Scientist: The target is 5-carboxymethyl-2-hydroxymuconate isomerase from Vibrionaceae: MPNLVMEYSDALEGRLNIHSVLQDMHQIMIDSELFECNSIRSRTLRTHLWLIGESEDQHNFIHVSIELLEGRNNEQKKALSESIFQLLVDQASWVGSLSVNVREMDKECFHKQCNL

The starting binder is an antibody Fv: VH: QVQLQQSDAELVKPGASVKISCKASGYDFEFSIIHWVKQKPEQGLEWIGYIWIAFDVFKYNEKFKGKATLTADKSSSTAYMQLNSLTSEDSAVYFCKMATSIYWGQGTTLTVSS VL: DIVMTQSQKFMSTSLGNRVSVTCKASQNIYERIAWFQQKPGQSPKTLIYSAYIRVSGVPDRFTGSGSGTDFTLTINNVQSEDLAEYFCQQDNISPQTFGGGTKLEIK

Co-folded model of the target and the binder:
Amino acid sequence: MPNLVMEYSDALEGRLNIHSVLQDMHQIMIDSELFECNSIRSRTLRTHLWLIGESEDQHNFIHVSIELLEGRNNEQKKALSESIFQLLVDQASWVGSLSVNVREMDKECFHKQCNL
Amino acid sequence: QVQLQQSDAELVKPGASVKISCKASGYDFEFSIIHWVKQKPEQGLEWIGYIWIAFDVFKYNEKFKGKATLTADKSSSTAYMQLNSLTSEDSAVYFCKMATSIYWGQGTTLTVSS
Amino acid sequence: DIVMTQSQKFMSTSLGNRVSVTCKASQNIYERIAWFQQKPGQSPKTLIYSAYIRVSGVPDRFTGSGSGTDFTLTINNVQSEDLAEYFCQQDNISPQTFGGGTKLEIK
Repeated sequence: MPNLVMEYSDALEGRLNIHSVLQDMHQIMIDSELFECNSIRSRTLRTHLWLIGESEDQHNFIHVSIELLEGRNNEQKKALSESIFQLLVDQASWVGSLSVNVREMDKECFHKQCNL
Repeated sequence: QVQLQQSDAELVKPGASVKISCKASGYDFEFSIIHWVKQKPEQGLEWIGYIWIAFDVFKYNEKFKGKATLTADKSSSTAYMQLNSLTSEDSAVYFCKMATSIYWGQGTTLTVSS
Repeated sequence: DIVMTQSQKFMSTSLGNRVSVTCKASQNIYERIAWFQQKPGQSPKTLIYSAYIRVSGVPDRFTGSGSGTDFTLTINNVQSEDLAEYFCQQDNISPQTFGGGTKLEIK
């Protein structure tokens, strides 16, 4: 079960279509065919207060974290992170800080219930 | 700086096959999605499908399953669309484009003639 | 499939005027709509995506608005180079679908 979380500085609202960006990232997760479609969870975290490097200029950020169960190889994880990053570059290259990270979850430590 | 260069116009006979190319430059081809679109003057624009090389994923509009076959070559940064069993209904301009990008290829005119 | 309807196929206006090109989706597409400009003999050019996000380099006299099913491309202070056909496109539900187009003529 993958979790995608898009953290962003709230000053981006209106300058980016946050919902559409999330939908695009969610579709990338689906189209990767690495996951069962109903297992994919994507959400945003709106950040009101943030600091980036030296605080003299107000910069914005987007940070995407993807958690997935172990079992994917490094090429698959790299392709996923690079594809998400390319989407961010295409739509938000003017944003001061863009980053994407993929992390594995331990199967023995993961539990879920789905009533969809 | 991103460019999508398509192959030249084609004149072909009914029943033949054709392979249209779309070469990308100035972009990370592997991690982007390439879409294909058909345009006929009186019938507007139709989405054919896309290819995503990084995951070996292909998606087709149901109308074009069996008609179109999408492939790509990472080493040349080139996407391909093969159209099979051509009829006059396949005469159109075909575009490639990036999924989330403003970049369209210049178009490839296909004429299927007697 | 989602039907995208551009009810006006032709529009005529004068330089400096404001025009609005409309597009209606057969069901909710949130803000998953793009607007394209196509000049005669050329490939389409994306003007607006995600309903209101202007592509870099597109003049600010082009604006997009709407949500759900009803969408508008507004062209303020129309210029002679705006002679083109304008299409909407949704990508909320596969297959992606296009409006039938609106041809803008400048008197």

Where does it sit?

Colleague: Mostly across target helices spanning His19 to Ser32 and Lys78 to Gln91, plus the loop from Gly14 to Asn17. All structures here are predicted, and the binding outcomes are computed from their interfaces, not measured. Numbering is sequential along each chain, following no antibody scheme.

Scientist: What does heavy-chain T100P do?

Colleague: Thr100, in CDR-H3, rests against target Leu87 and hydrogen-bonds to Asp90. Predicted binding is far weaker, and the mutant has no reliable placement. Proline removes the hydroxyl and constrains the backbone, and either could matter.

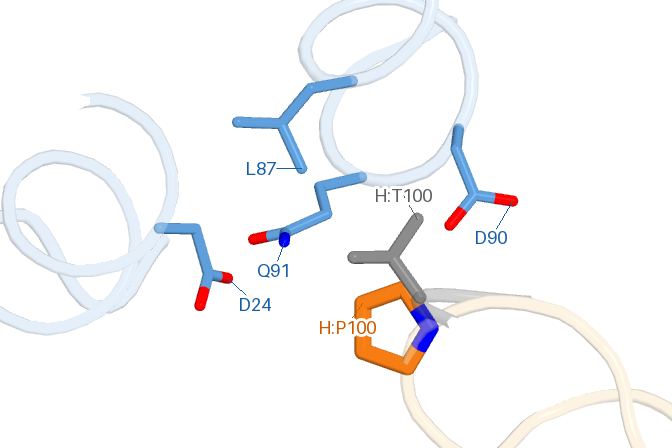
Heavy-chain T100P near target Leu87 and Asp90, with the old side chain gray, the new one orange and target residues blue. Each close-up shows one of several predicted models, with close polar atoms joined by dashes; the text follows the consensus of the predictions, so the two can differ.

Scientist: And heavy-chain Y50P+F55W with light-chain S50P+Y52F?

Colleague: In CDR-H2, Tyr50 hydrogen-bonds to target Asp31, and Phe55 nestles among target Ser32, Leu34, Ala79 and Leu80. In CDR-L2, Ser50 and Tyr52 meet target Asn17, the tyrosine also reaching Gly14. This mutant is predicted to bind much worse, with its position uncertain. The prolines may distort both loops, but no mutation is isolated.

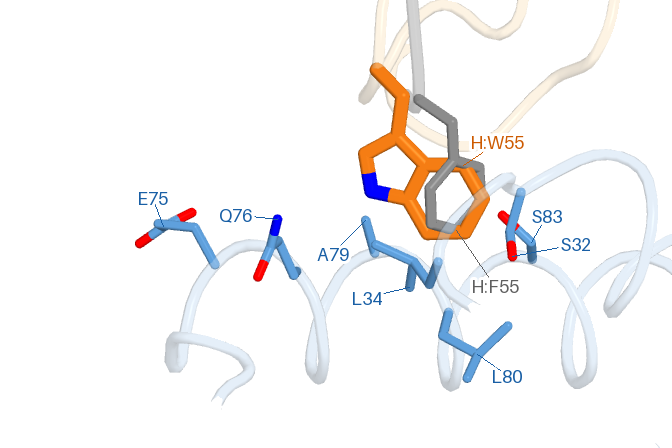
Heavy-chain F55W beside target Ser32, Leu34, Ala79 and Leu80.

Scientist: What about heavy-chain Y27W+S32D+Y50P with light-chain Y30P?

Colleague: Heavy-chain Tyr27, in CDR-H1, hydrogen-bonds to target Gln86 and Asp90; heavy-chain Ser32 grazes Gln86, and Tyr50 bonds to target Asp31. Light-chain Tyr30, in CDR-L1, leans on target His19. Predicted binding is much weaker, with no dependable pose. Lost hydrogen bonds and backbone strain are both plausible causes.

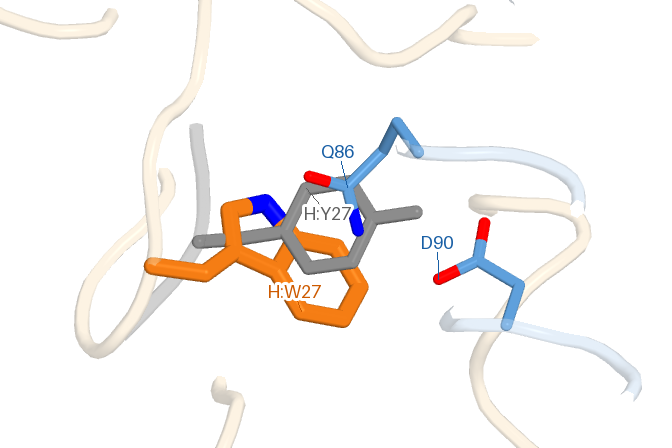
Heavy-chain Y27W, overlaid on the parent's pose, near target Gln86 and Asp90.

Scientist: Heavy-chain F31V alone?

Colleague: Phe31, in CDR-H1, lies against target Ala79 and Glu82. The mutant is predicted to bind far worse and cannot be placed with confidence. Valine is hydrophobic too, but probably too short to cover that helix surface.

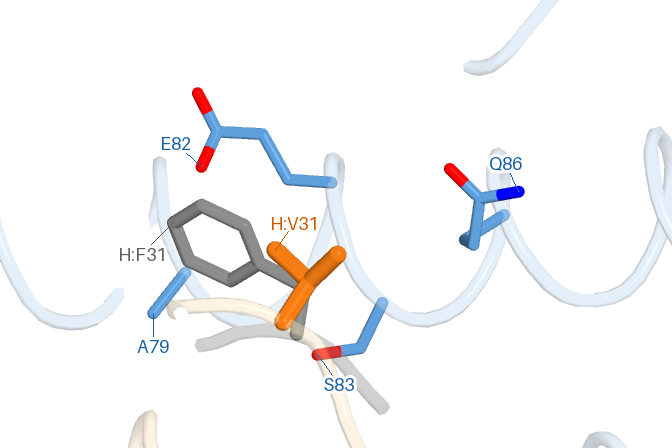
Heavy-chain F31V with target Ala79, Glu82 and Gln86.

Scientist: Heavy-chain Y50S+A54V+F55S with light-chain S50E?

Colleague: Heavy-chain Tyr50 bonds to target Asp31, Ala54 skims target Ala79 and Ser83, and Phe55 covers the patch around target Leu80. Light-chain Ser50 meets target Asn17. Predicted binding is far weaker, and no clear arrangement emerges. Trading two rings for serines likely strips away contact surface, though the other mutations may contribute.

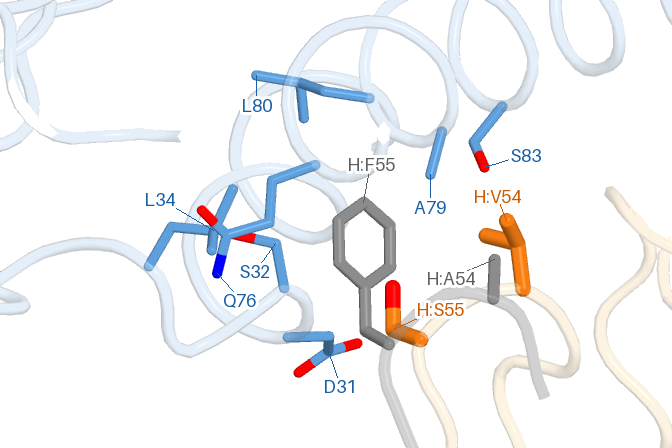
Heavy-chain A54V+F55S, overlaid on the parent's pose, near target Ala79, Leu80 and Ser83.

Scientist: What happens with just heavy-chain F55Q?

Colleague: This replaces the ring lying against target Leu34, Ala79 and Leu80. Again the mutant is predicted to bind much worse, leaving no trustworthy contacts to inspect. A flexible polar amide seems a poor match for that largely hydrophobic patch.

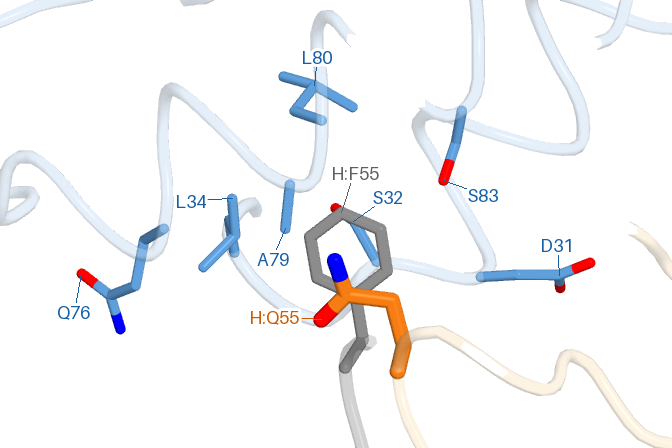
Heavy-chain F55Q among target Leu34, Ala79 and Leu80.

Scientist: And light-chain R32S?

Colleague: Arg32, in CDR-L1, forms a salt bridge with target Asp24, hydrogen-bonds to the Ser20 backbone and lies along Gln23. With serine, predicted binding is far weaker and the pose is unresolved. Serine lacks both reach and charge. Light-chain Asp91 also sits near target Asp24, so arginine may offset their repulsion.

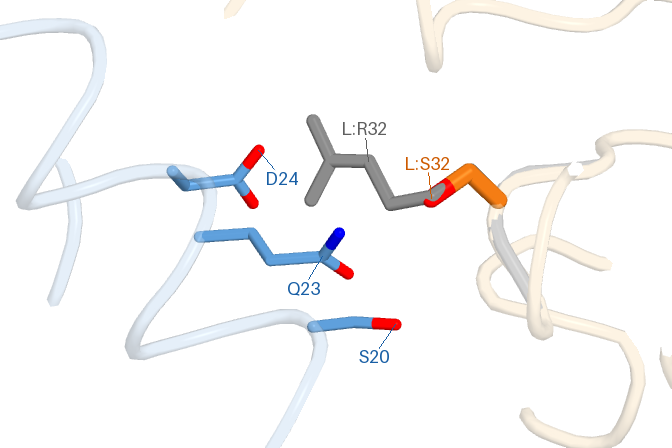
Light-chain R32S, overlaid on the parent's pose, with target Ser20, Gln23 and Asp24.

Scientist: Heavy-chain Y27S+D28Y+F55D with light-chain S50T?

Colleague: Heavy-chain Tyr27 bonds to target Gln86 and Asp90, Asp28 sits near the similarly charged target Glu82, and Phe55 covers the hydrophobic patch. Light-chain Ser50 touches target Asn17. The combination is predicted to bind far worse, without a settled placement. Any relief of repulsion is probably outweighed by losing the rings and putting a charge on that patch.

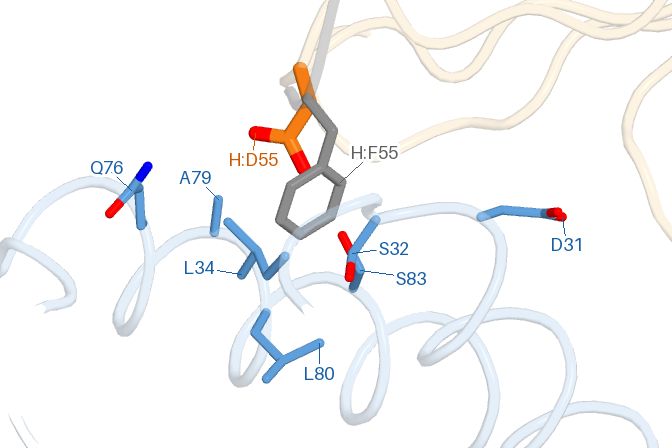
Heavy-chain F55D, overlaid on the parent's pose, near target Leu34, Ala79 and Leu80.

Scientist: What about heavy-chain I102G?

Colleague: Ile102, in CDR-H3, makes no consistent contact with the target. Predicted binding is stronger, and this mutant becomes the parent sequence. Glycine makes no consistent contact either, but heavy-chain Tyr50 now rests against target Asp31. The loop may settle differently, although the contacts don't really explain the gain.

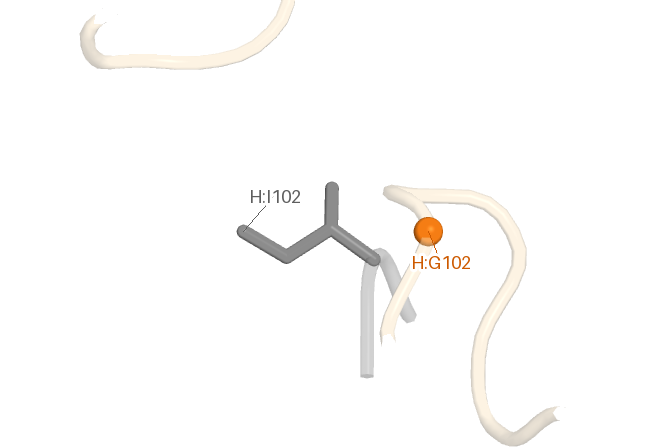
Heavy-chain I102G, with no target residue close enough to draw.

Scientist: Then heavy-chain V57T?

Colleague: Val57, in CDR-H2, touches target Glu33. The mutant is predicted to bind better, so V57T joins I102G in the parent sequence. Threonine keeps that contact, meets target Asp31 and hydrogen-bonds to its backbone, while heavy-chain Phe55 gains contact with target Ile28. A hydroxyl on a valine-sized side chain likely suits this polar edge.

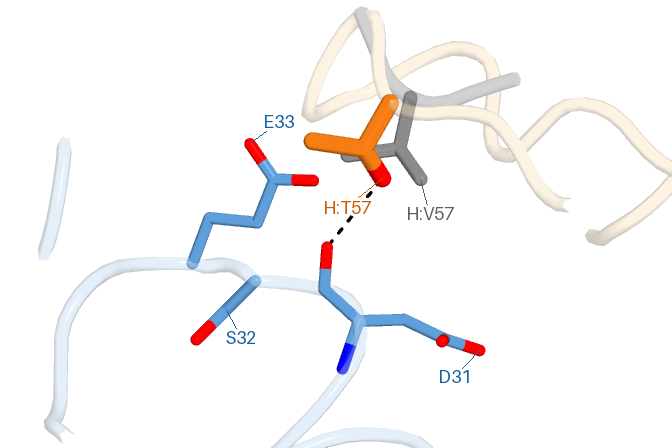
Heavy-chain V57T beside target Asp31, Ser32 and Glu33.

Scientist: Heavy-chain D28P+S32T with light-chain R32H+Y52P?

Colleague: Both heavy-chain residues only brush target Gln86 in this parent. Light-chain Arg32 pairs with target Asp24, and Tyr52 covers target Gly14 and Asn17. Predicted binding is much weaker, with no convincing pose. Histidine, shorter and mostly neutral, probably cannot keep the salt bridge, which would fit R32S, but the prolines could also hurt.

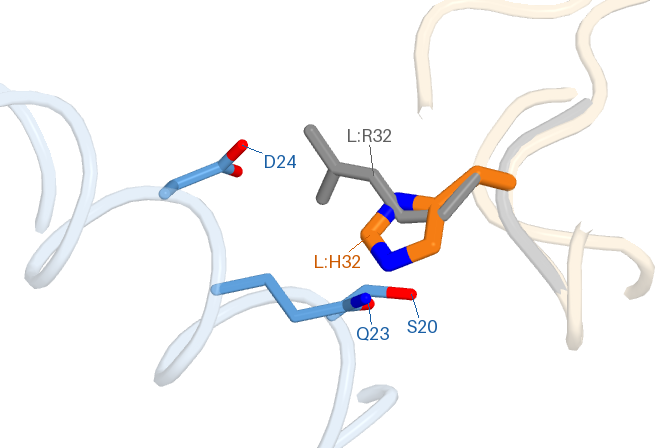
Light-chain R32H, overlaid on the parent's pose, with target Ser20, Gln23 and Asp24.

Scientist: How does heavy-chain F31Y fare?

Colleague: Phe31 currently contacts target Glu82 and Gln86. Predicted binding is about the same, so the parent sequence stays. Tyrosine lies against target Ala79 and Glu82. Taken with F31V, this suggests the ring matters and the hydroxyl adds little.

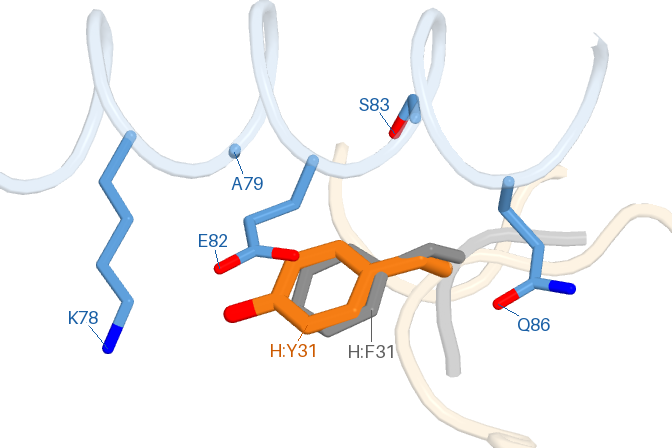
Heavy-chain F31Y near target Ala79, Glu82 and Gln86.

Scientist: And light-chain I53Y?

Colleague: Ile53, in CDR-L2, sits against target Leu16 and Asn17. This mutant is predicted to bind far worse. Tyrosine keeps those contacts, reaches target Arg15 and hydrogen-bonds to the Asn17 backbone, but light-chain Tyr52 loses its hold on target Gly14 and Asn17. The larger ring may gain its contacts by displacing its neighbor.

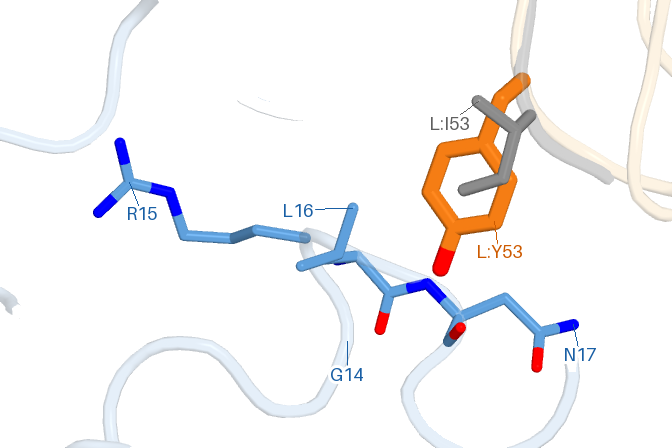
Light-chain I53Y along target Gly14, Arg15, Leu16 and Asn17.

Scientist: Heavy-chain D28G with light-chain E31D+S50G+N92H?

Colleague: Heavy-chain Asp28 grazes target Gln86. Light-chain Glu31 and Ser50 hydrogen-bond to target Asn17, Ser50 also to target Ser20, and Asn92, in CDR-L3, to target Gln23. Predicted binding is weaker. The Asn17 bonds survive, but light-chain Gly50 loses the Ser20 bond, His92 has no stable contact, and Tyr30 leaves target His19. New bonds from light-chain Arg32 to target Ser20 and Gln23 apparently don't compensate.

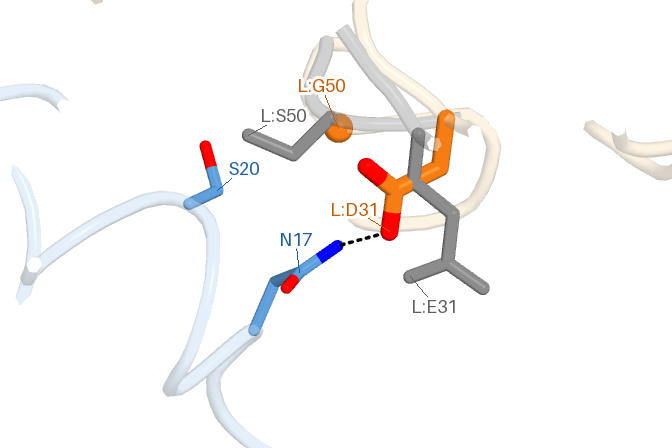
Light-chain E31D+S50G beside target Asn17 and Ser20.

Scientist: What about heavy-chain F31Y+A99F with light-chain Y30Q+Y52W?

Colleague: Heavy-chain Phe31 touches target Glu82 and Gln86, while Ala99, in CDR-H3, has no regular partner. Light-chain Tyr30 meets target His19, and Tyr52 meets target Gly14 and Asn17. The mutant is predicted to bind better and becomes the parent sequence.

Heavy-chain Phe99 now lies against target Gln86, Leu87 and Asp90, and Tyr31 against target Ala79 and Glu82. Light-chain Gln30 hydrogen-bonds to target Gln23, and Trp52 spans target Gly14 through Asn17. Broader aromatic coverage may explain the gain. F31Y alone changes little, and the other mutations' effects cannot be separated.

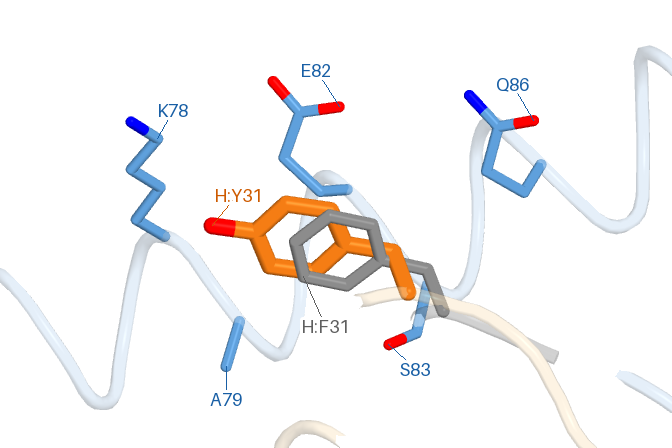
Heavy-chain F31Y with target Ala79, Glu82 and Gln86.

Scientist: Which design comes out best overall?

Colleague: The one carrying heavy-chain F31Y+V57T+A99F+I102G and light-chain Y30Q+Y52W. Its interface is confidently modelled, and its predicted binding is far stronger than the starting design's. Its sequence is: VH: QVQLQQSDAELVKPGASVKISCKASGYDFEYSIIHWVKQKPEQGLEWIGYIWIAFDTFKYNEKFKGKATLTADKSSSTAYMQLNSLTSEDSAVYFCKMFTSGYWGQGTTLTVSS VL: DIVMTQSQKFMSTSLGNRVSVTCKASQNIQERIAWFQQKPGQSPKTLIYSAWIRVSGVPDRFTGSGSGTDFTLTINNVQSEDLAEYFCQQDNISPQTFGGGTKLEIK

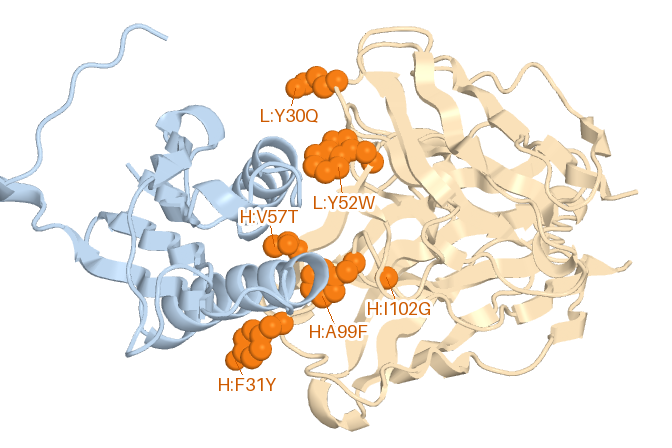
The final complex, with the target pale blue, the binder pale orange and side chains that differ from the start as orange spheres.

Scientist: So what does this target want from a binder?

Colleague: The predictions favor aromatic rings against its helices: phenylalanine at heavy-chain 55, and phenylalanine or tyrosine at heavy-chain 31. They also favor light-chain Arg32 opposite target Asp24, and heavy-chain Thr57 bonding to the backbone of target Asp31, a residue that heavy-chain Tyr50 and Trp52 also engage. Compact isoleucine suits light-chain 53, and glycine suits heavy-chain 102. Heavy-chain Phe99 and light-chain Gln30 and Trp52 are supported only as a group.

They disfavor small or polar replacements for the rings at heavy-chain 31 and 55, loss of the light-chain arginine, tyrosine at light-chain 53, and proline in the contacting loops, most clearly at heavy-chain 100.